An antibody Fv against pyrroline-5-carboxylate reductase

The target, pyrroline-5-carboxylate reductase from Flavobacteriaceae (possibly a single domain): MKVLVIGAGNMGLTYAEGMSKSKLLKKKNIMVLDKSEEKLQALHKIAHFDAFDALEDCVPKADIIFVAVKPYHAEDVFKSIQALVKPQQIIISIMQV

The starting Fv: VH: EVQLQQSGAELVRPGALVKLSCKASGFTFSRSIMHWVKQRPEQGLEWIGRIFIIIDQIIYDPKFQGKASITADTSSNTAYLQLSSLTSEDTAVYYCARPLDLITPHYLAYWGQGTSVTVSS VL: DIQMTQSPASLSVSVGETVTITCRASENIYNVLAWYQQKQGKSPQLLVYAASKLADGVPSRFSGSGSGTQYSLKINSLQSEDFGNYYCQHGDFLLPWTFGGGTKLEIK

A model of the two together, with the target as the first chain:
Amino acid sequence: MKVLVIGAGNMGLTYAEGMSKSKLLKKKNIMVLDKSEEKLQALHKIAHFDAFDALEDCVPKADIIFVAVKPYHAEDVFKSIQALVKPQQIIISIMQV
Amino acid sequence: EVQLQQSGAELVRPGALVKLSCKASGFTFSRSIMHWVKQRPEQGLEWIGRIFIIIDQIIYDPKFQGKASITADTSSNTAYLQLSSLTSEDTAVYYCARPLDLITPHYLAYWGQGTSVTVSS
Amino acid sequence: DIQMTQSPASLSVSVGETVTITCRASENIYNVLAWYQQKQGKSPQLLVYAASKLADGVPSRFSGSGSGTQYSLKINSLQSEDFGNYYCQHGDFLLPWTFGGGTKLEIK
């Protein structure tokens, strides 16, 4: 099972770390996407998760997708992934504060 | 049709343990989130915790850490709330509830009928 | 911790009146707020979500409003079936959820 977290803000990273402690998921099964180079650099320093900057490289690989962006960005994310997602995938919107 | 059918009323002694059930139908249970809510007599609602079933991820309110244990069994489409070391403070109605959907997961649209737990000495 | 302060705690009104119930959050909750109705001996029912969106089947005499830290539920032209308890709620997927203390709406 592979999980994608879209958004590497404080809440998105906290959620990715929390999921890595579940019995069913390991850090290698958790992908994190952010377009910010600064947040990607922070992810690489942690070396916990597979980090991505392009939706097409990670969305098709996921079984579960968490949209962890600020509320005003969520609609744009849904539009951007619409052509990439499949019916079997689970999409969850969580709020990044 | 989404339905959450909870187990029957419990009359239990202090110090005992009780396990409440919430059987789900009308949706894909394994892909859902189940919440538990406590309501003491003539009082408000208290959030206990929730389980995201497919990844077995459980979050509790700190007040219920060590008191409550939330589990789920996908083979029976049933969520469970276990309460330990019961006291009179645990006398309440306990609800299971499910979010509106996964795109809108912060709001509880579907509620079970509640299970009354009475702890008597 | 986000605290939800709901007022009034109780309200005695007549059928046909208009009421407003308020909920104050200790910090900005970005419209992530629900209102629930609970009638005597029944489970809670979702009335409003995302601060202002009516749940399916909820009569249009109910409305939610607010932003930031202050939110309201308004009931126009109260009906006899509207008496009961009302709760606001805020919740984040990763953090404990909080209900307001409730408002008991009684017939005068």

The site is largely hydrophobic. Strand residues Ile64, Phe66, Ile90 and Ile92 combine with helical Tyr15 and Met19, a loop bearing Leu25, and the terminal segment from Ile94 to Val97. The Fv approaches mainly through CDR-H2, CDR-H3 and CDR-L3. Antibody residues are marked HC (heavy chain) or LC (light chain) and numbered sequentially along each chain; unmarked residues belong to the target. All structures, and all gains, losses and ties, are computed rather than measured.

1. HC Ile55 to Leu improves predicted binding. In CDR-H2, isoleucine rests against Leu25, while leucine also reaches Met1 and Ile64. Moving the branch farther from the backbone probably fits this nonpolar patch better. Among other shifts, Tyr15 exchanges its hydrogen bond with HC Gln57 for one with LC Asp92. The variant becomes the baseline, against which the next change is judged.

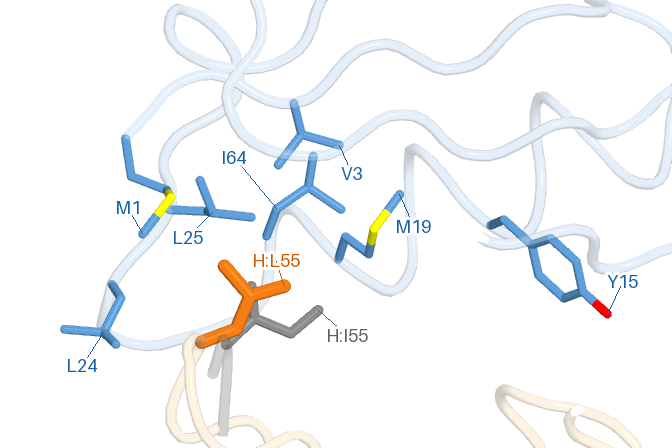
HC Ile55 to Leu, with the old side chain gray, the new one orange, and target residues including Met1, Leu25 and Ile64 blue. Dashes in these pictures mark polar contacts in a single prediction; the description keeps to bonds found in a majority of the models.

2. HC Leu55 to Tyr with HC Tyr107 to Arg is far inferior by the score. In the baseline, the leucine contacts Leu25 and Ile64, and the CDR-H3 tyrosine only grazes Gln96. The variant cannot be placed reliably. Crowding at HC position 55 is plausible, but either change could be responsible.

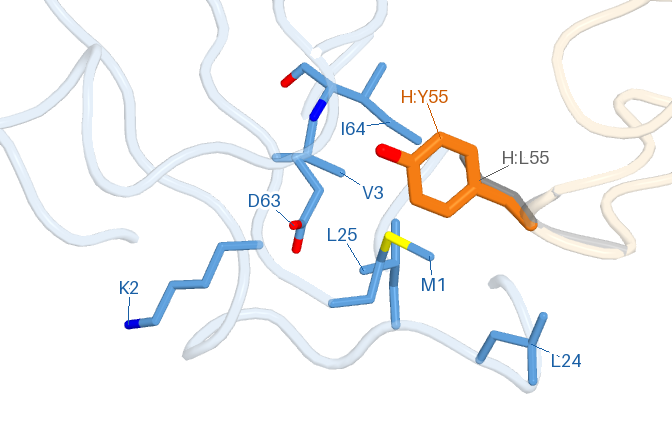
HC Leu55 to Tyr, superimposed on the baseline pose near Met1, Leu25 and Ile64.

3. HC Arg31 to Leu and HC Gln57 to Thr together greatly reduce predicted binding. The CDR-H1 arginine lies against Ile90 and hydrogen-bonds to the backbone of Gln88 and Gln89; the glutamine merely brushes Gly18, Met19 and Ser22. A leucine side chain cannot make those bonds, although the paired changes and the lack of a dependable model leave the cause open.

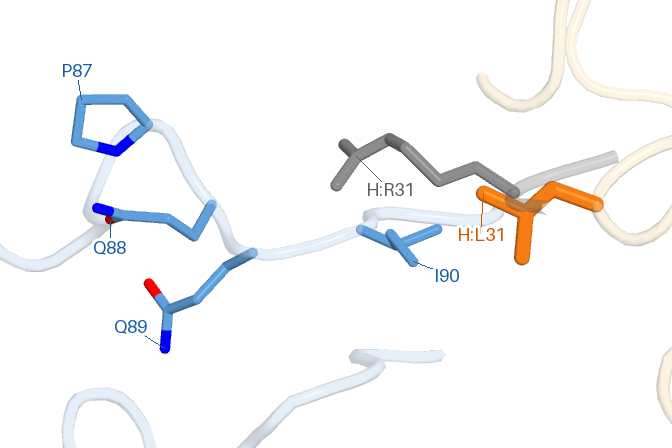
HC Arg31 to Leu, beside Pro87, Gln88, Gln89 and Ile90.

4. With HC Pro105 to Asn and LC Leu94 to Phe, the design is superior by the score. In CDR-H3, proline's contact with Ser93 gives way to a hydrogen bond to its backbone. In CDR-L3, leucine meets Tyr15, whereas phenylalanine spans Tyr15, Met19, Phe66 and Ile94, a greasy, partly aromatic surface that should suit a ring. HC Leu102 loses its backbone bond to Ser93. This trial cannot divide the credit, and both changes enter the baseline.

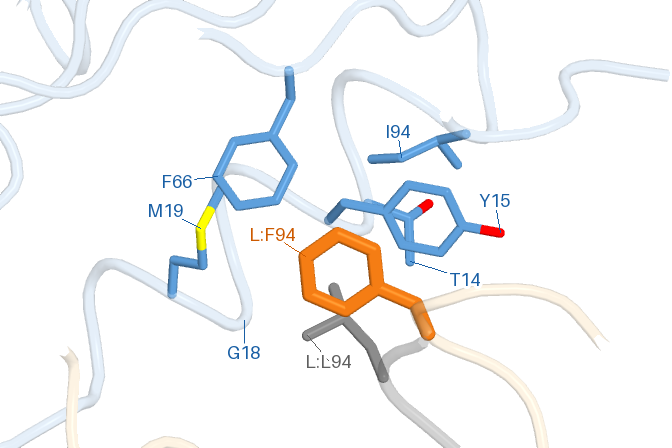
LC Leu94 to Phe, among Tyr15, Met19, Phe66 and Ile94.

5. HC Leu55 to Val with HC Ile103 to Arg sharply reduces predicted binding. Valine keeps Leu25 and bonds through its backbone to Ser22, but no longer reaches Ile64. In CDR-H3, arginine retains isoleucine's contact with Phe78 and loses Ile91. Both the shortened side chain and a charge on a nonpolar surface may contribute.

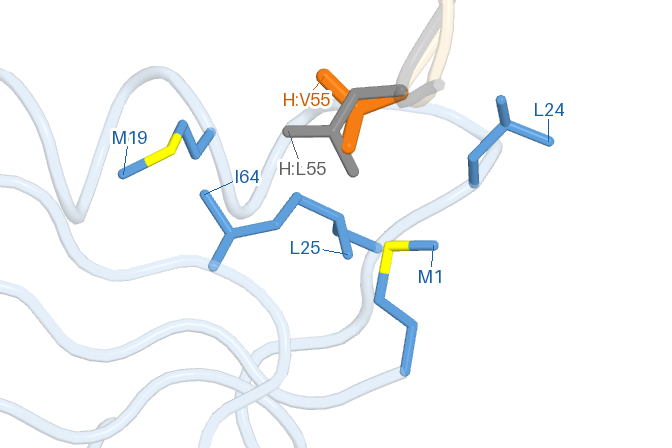
HC Leu55 to Val, near Leu24, Leu25 and Ile64.

6. HC Asn105 to Trp is greatly inferior by the score. Asparagine bonds to the backbone of Ser93, while the tryptophan variant yields no trustworthy arrangement. An indole may simply be too large this close to the target's main chain.

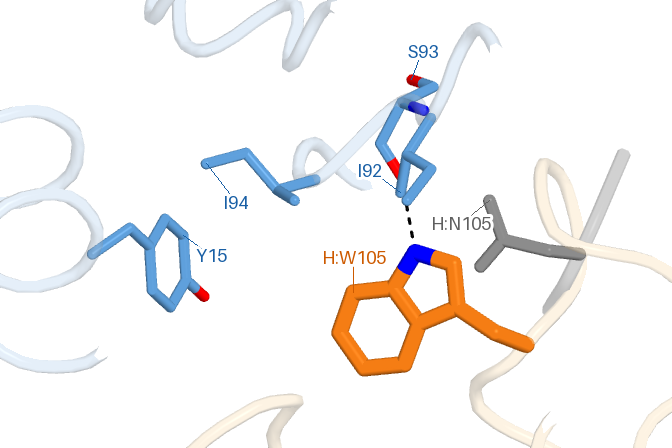
HC Asn105 to Trp, with Tyr15, Ile92, Ser93 and Ile94.

7. On changing HC Leu55 to Phe, predicted binding is much reduced. The ring keeps Leu25 and Ile64 and adds Met1, Val3 and Phe66. Its neighbors trade partners, however: HC Phe52 moves from Ile64 to Phe66, and HC Ile54 from Ile90 to Ile64. HC Arg31 also loses its bond to Gln89. The extra bulk may disturb the surrounding fit, so touching more residues need not help.

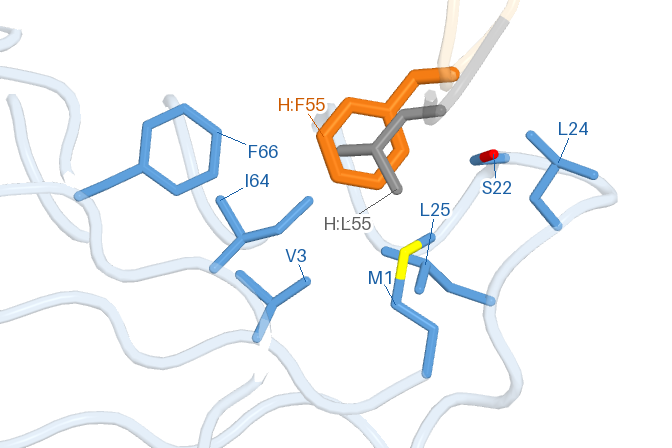
HC Leu55 to Phe, among Met1, Val3, Leu25, Ile64 and Phe66.

8. HC Gln57 to Leu with LC Val32 to Ala improves predicted binding. The CDR-H2 glutamine has no stable partner, whereas leucine settles against Met19, plausibly extending the hydrophobic interface. In CDR-L1, valine's contact with Met95 is replaced by alanine's with Gln96. HC Leu55 gains Val3 and a backbone bond to Ser22, though HC Arg31 releases Gln89. Both changes join the baseline, their separate effects unknown.

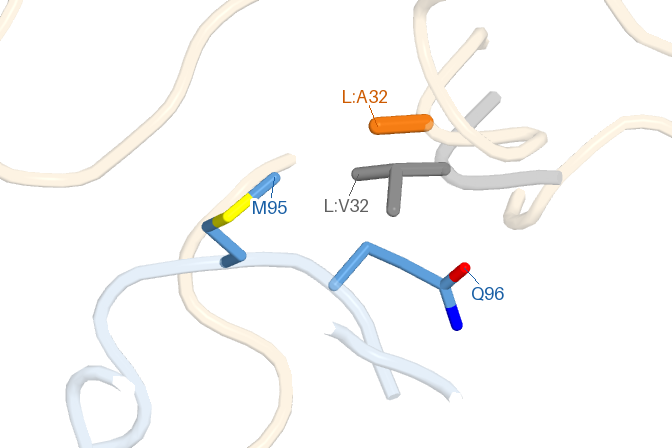
LC Val32 to Ala, beside Met95 and Gln96.

9. LC Phe93 to Met leaves the design far inferior by the score. This CDR-L3 phenylalanine covers Phe66, Ile92 and Ile94 and forms a main-chain hydrogen bond with Ile94. Methionine keeps both isoleucines but loses Phe66 and the bond, and HC His106 loses its bonds to the backbone of Ser93 and Met95. The rigid ring may hold these polar contacts in register.

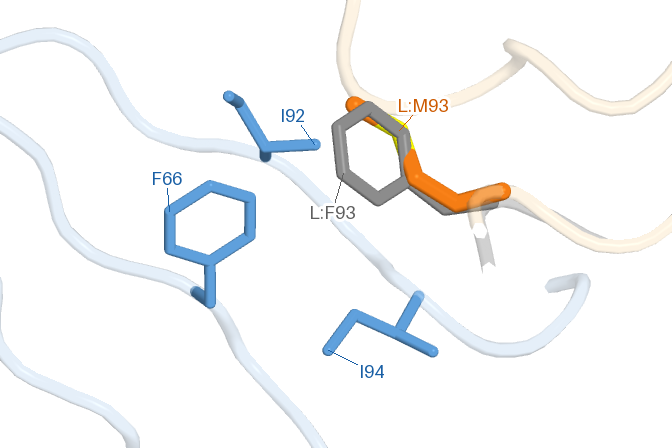
LC Phe93 to Met, with Phe66, Ile92 and Ile94.

10. For HC Asn105 to Gln with LC Phe94 to Ile, predicted binding is greatly reduced. One change lengthens the amide that bonds to Ser93, and the other removes the ring lying against Tyr15, Met19, Phe66 and Ile94. Either could spoil the fit, and the modelled complex is too uncertain to say which.

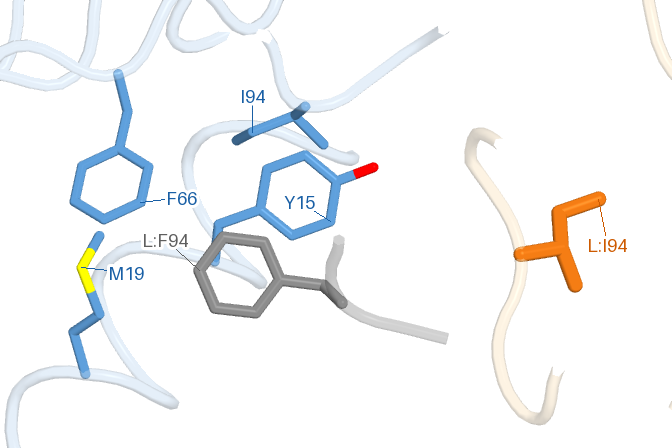
LC Phe94 to Ile, overlaid on the baseline pose with Tyr15, Met19, Phe66 and Ile94.

11. LC Asn31 to His leaves predicted binding essentially unchanged. Both side chains only skim Gln96, which suggests that this CDR-L1 position is peripheral. The baseline keeps asparagine.

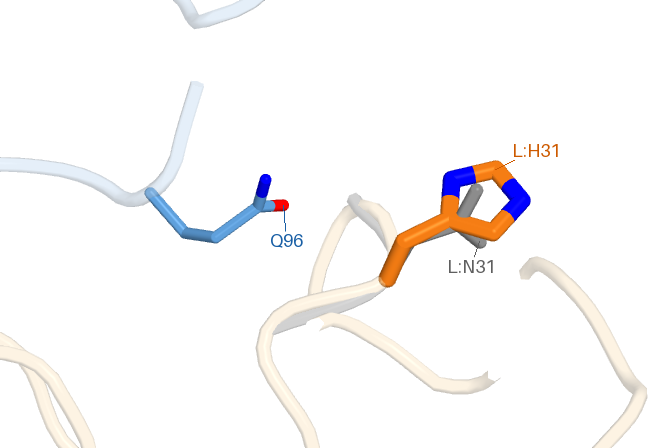
LC Asn31 to His, next to Gln96.

12. LC Asp92 to Ile is far inferior by the score. Aspartate lightly touches Tyr15, Ile94 and Met95, and isoleucine makes no lasting contact. Losses also appear in CDR-H2, where HC Phe52 leaves Ile64, HC Ile54 leaves Met1 and HC Leu55 leaves Val3. The direct contacts do not explain so large an effect; aspartate may support the shape of CDR-L3 or the Fv's orientation.

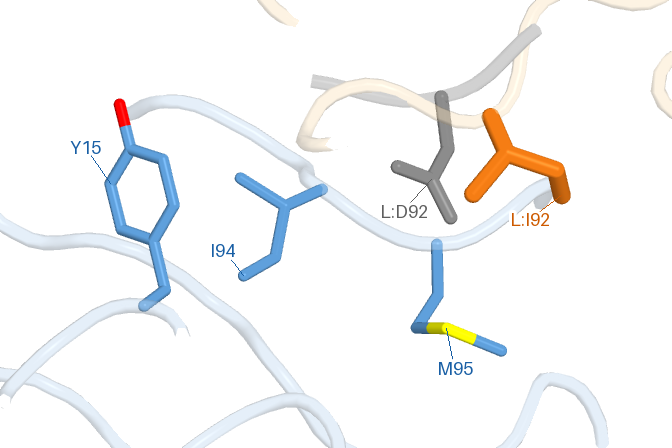
LC Asp92 to Ile, near Tyr15, Ile94 and Met95.

13. Changing LC Phe94 to Asn reduces predicted binding. The ring's contacts with Tyr15, Met19, Phe66 and Ile94 give way to a faint touch on Met11. HC Arg50 and HC Phe52 now engage Tyr15, but apparently cannot make up for the nonpolar surface that a small amide lacks.

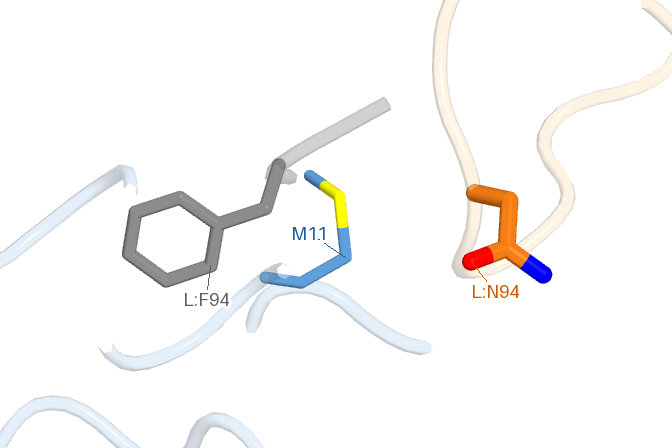
LC Phe94 to Asn near Met11, with the baseline Fv superimposed on the new pose.

14. LC Phe94 to Leu, a return to the starting residue, is inferior by the score. Leucine retains Tyr15 and Ile94 and adds Met11, but misses Met19 and Phe66. HC His106 also loses its bonds to Ser93 and Met95. Hydrophobicity alone seems insufficient here, which suggests that the ring contributes to the gain in trial 4.

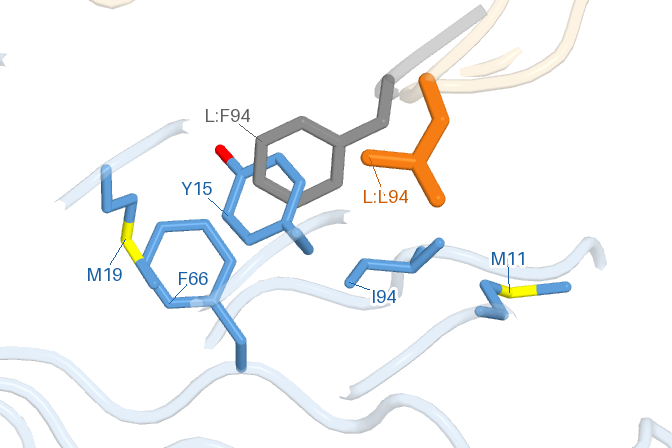
LC Phe94 to Leu, among Met11, Tyr15, Met19, Phe66 and Ile94.

15. With LC Ala50 to Lys, predicted binding is about the same. Lysine preserves this CDR-L2 position's contact with Gln96 and adds a hydrogen bond to the backbone of Val97. The bond may only repay the cost of desolvating and ordering a flexible side chain. Alanine stays in the baseline.

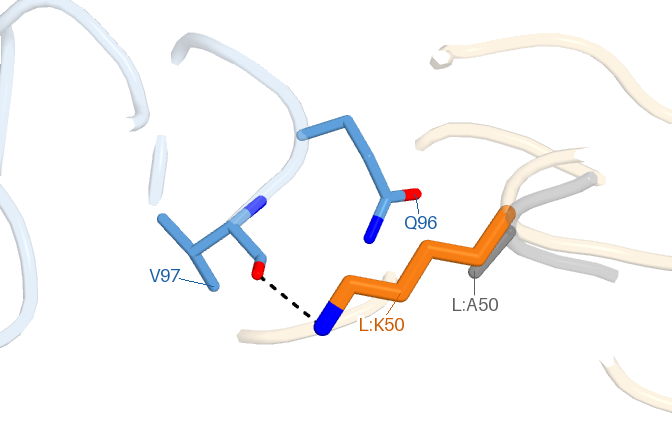
LC Ala50 to Lys, beside Gln96 and Val97.

16. LC Phe93 to Lys severely reduces predicted binding. No reliable placement emerges once the ring against Phe66, Ile92 and Ile94 is gone. As with methionine, the loss of aromatic shape probably matters, and lysine would also bring a charge into a hydrophobic patch.

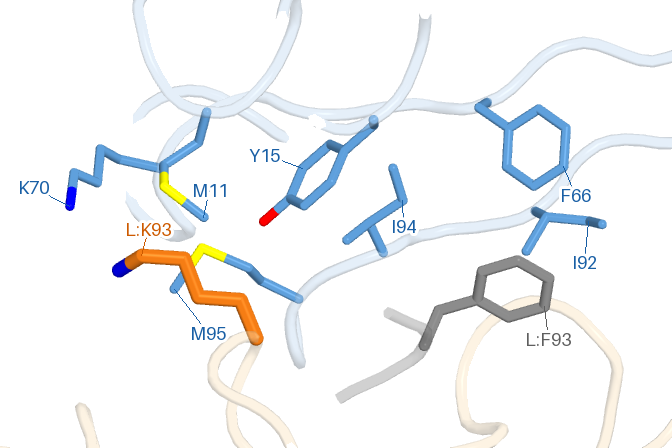
LC Phe93 to Lys, laid over the baseline pose near Phe66, Ile92 and Ile94.

The best design is that of trial 8, which carries HC Ile55 to Leu, HC Gln57 to Leu, HC Pro105 to Asn, LC Val32 to Ala and LC Leu94 to Phe. It is far superior to the start by the score, and its interface is predicted with moderate confidence.

Its sequence: VH: EVQLQQSGAELVRPGALVKLSCKASGFTFSRSIMHWVKQRPEQGLEWIGRIFIILDLIIYDPKFQGKASITADTSSNTAYLQLSSLTSEDTAVYYCARPLDLITNHYLAYWGQGTSVTVSS VL: DIQMTQSPASLSVSVGETVTITCRASENIYNALAWYQQKQGKSPQLLVYAASKLADGVPSRFSGSGSGTQYSLKINSLQSEDFGNYYCQHGDFFLPWTFGGGTKLEIK

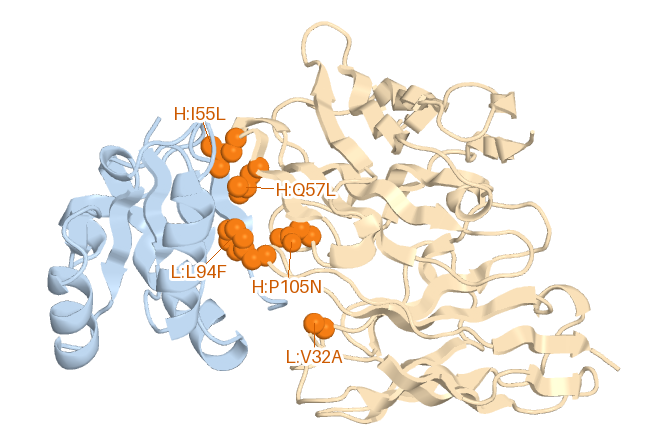
The final complex, with the target pale blue, the Fv pale orange and the changed side chains as orange spheres.

The predictions favor a closely fitted hydrophobic center. Phenylalanine is preferred at LC position 93, against Phe66, Ile92 and Ile94, and at LC position 94, where it also reaches Tyr15 and Met19. At HC position 55, leucine suits the patch around Leu25 and Ile64 better than isoleucine or phenylalanine. HC Phe52, HC Ile54, HC Leu102 and HC Ile103 cover the nonpolar strand residues, and HC Leu57 meets Met19.

Beside this center, the favored design hydrogen-bonds to the target's backbone from Ser93 to Gln96 through HC Asn105 and HC His106. The benefits of HC Asn105, HC Leu57 and LC Ala32 over their starting residues remain uncertain, since each arrives with another change.

The predictions disfavor nonaromatic replacements for either CDR-L3 phenylalanine, large rings at HC positions 55 and 105, and isoleucine in place of LC Asp92. Paired changes also suggest caution about removing HC Arg31 or placing a charge at HC position 103. The changes tried at LC positions 31 and 50 are tolerated but bring no clear predicted gain.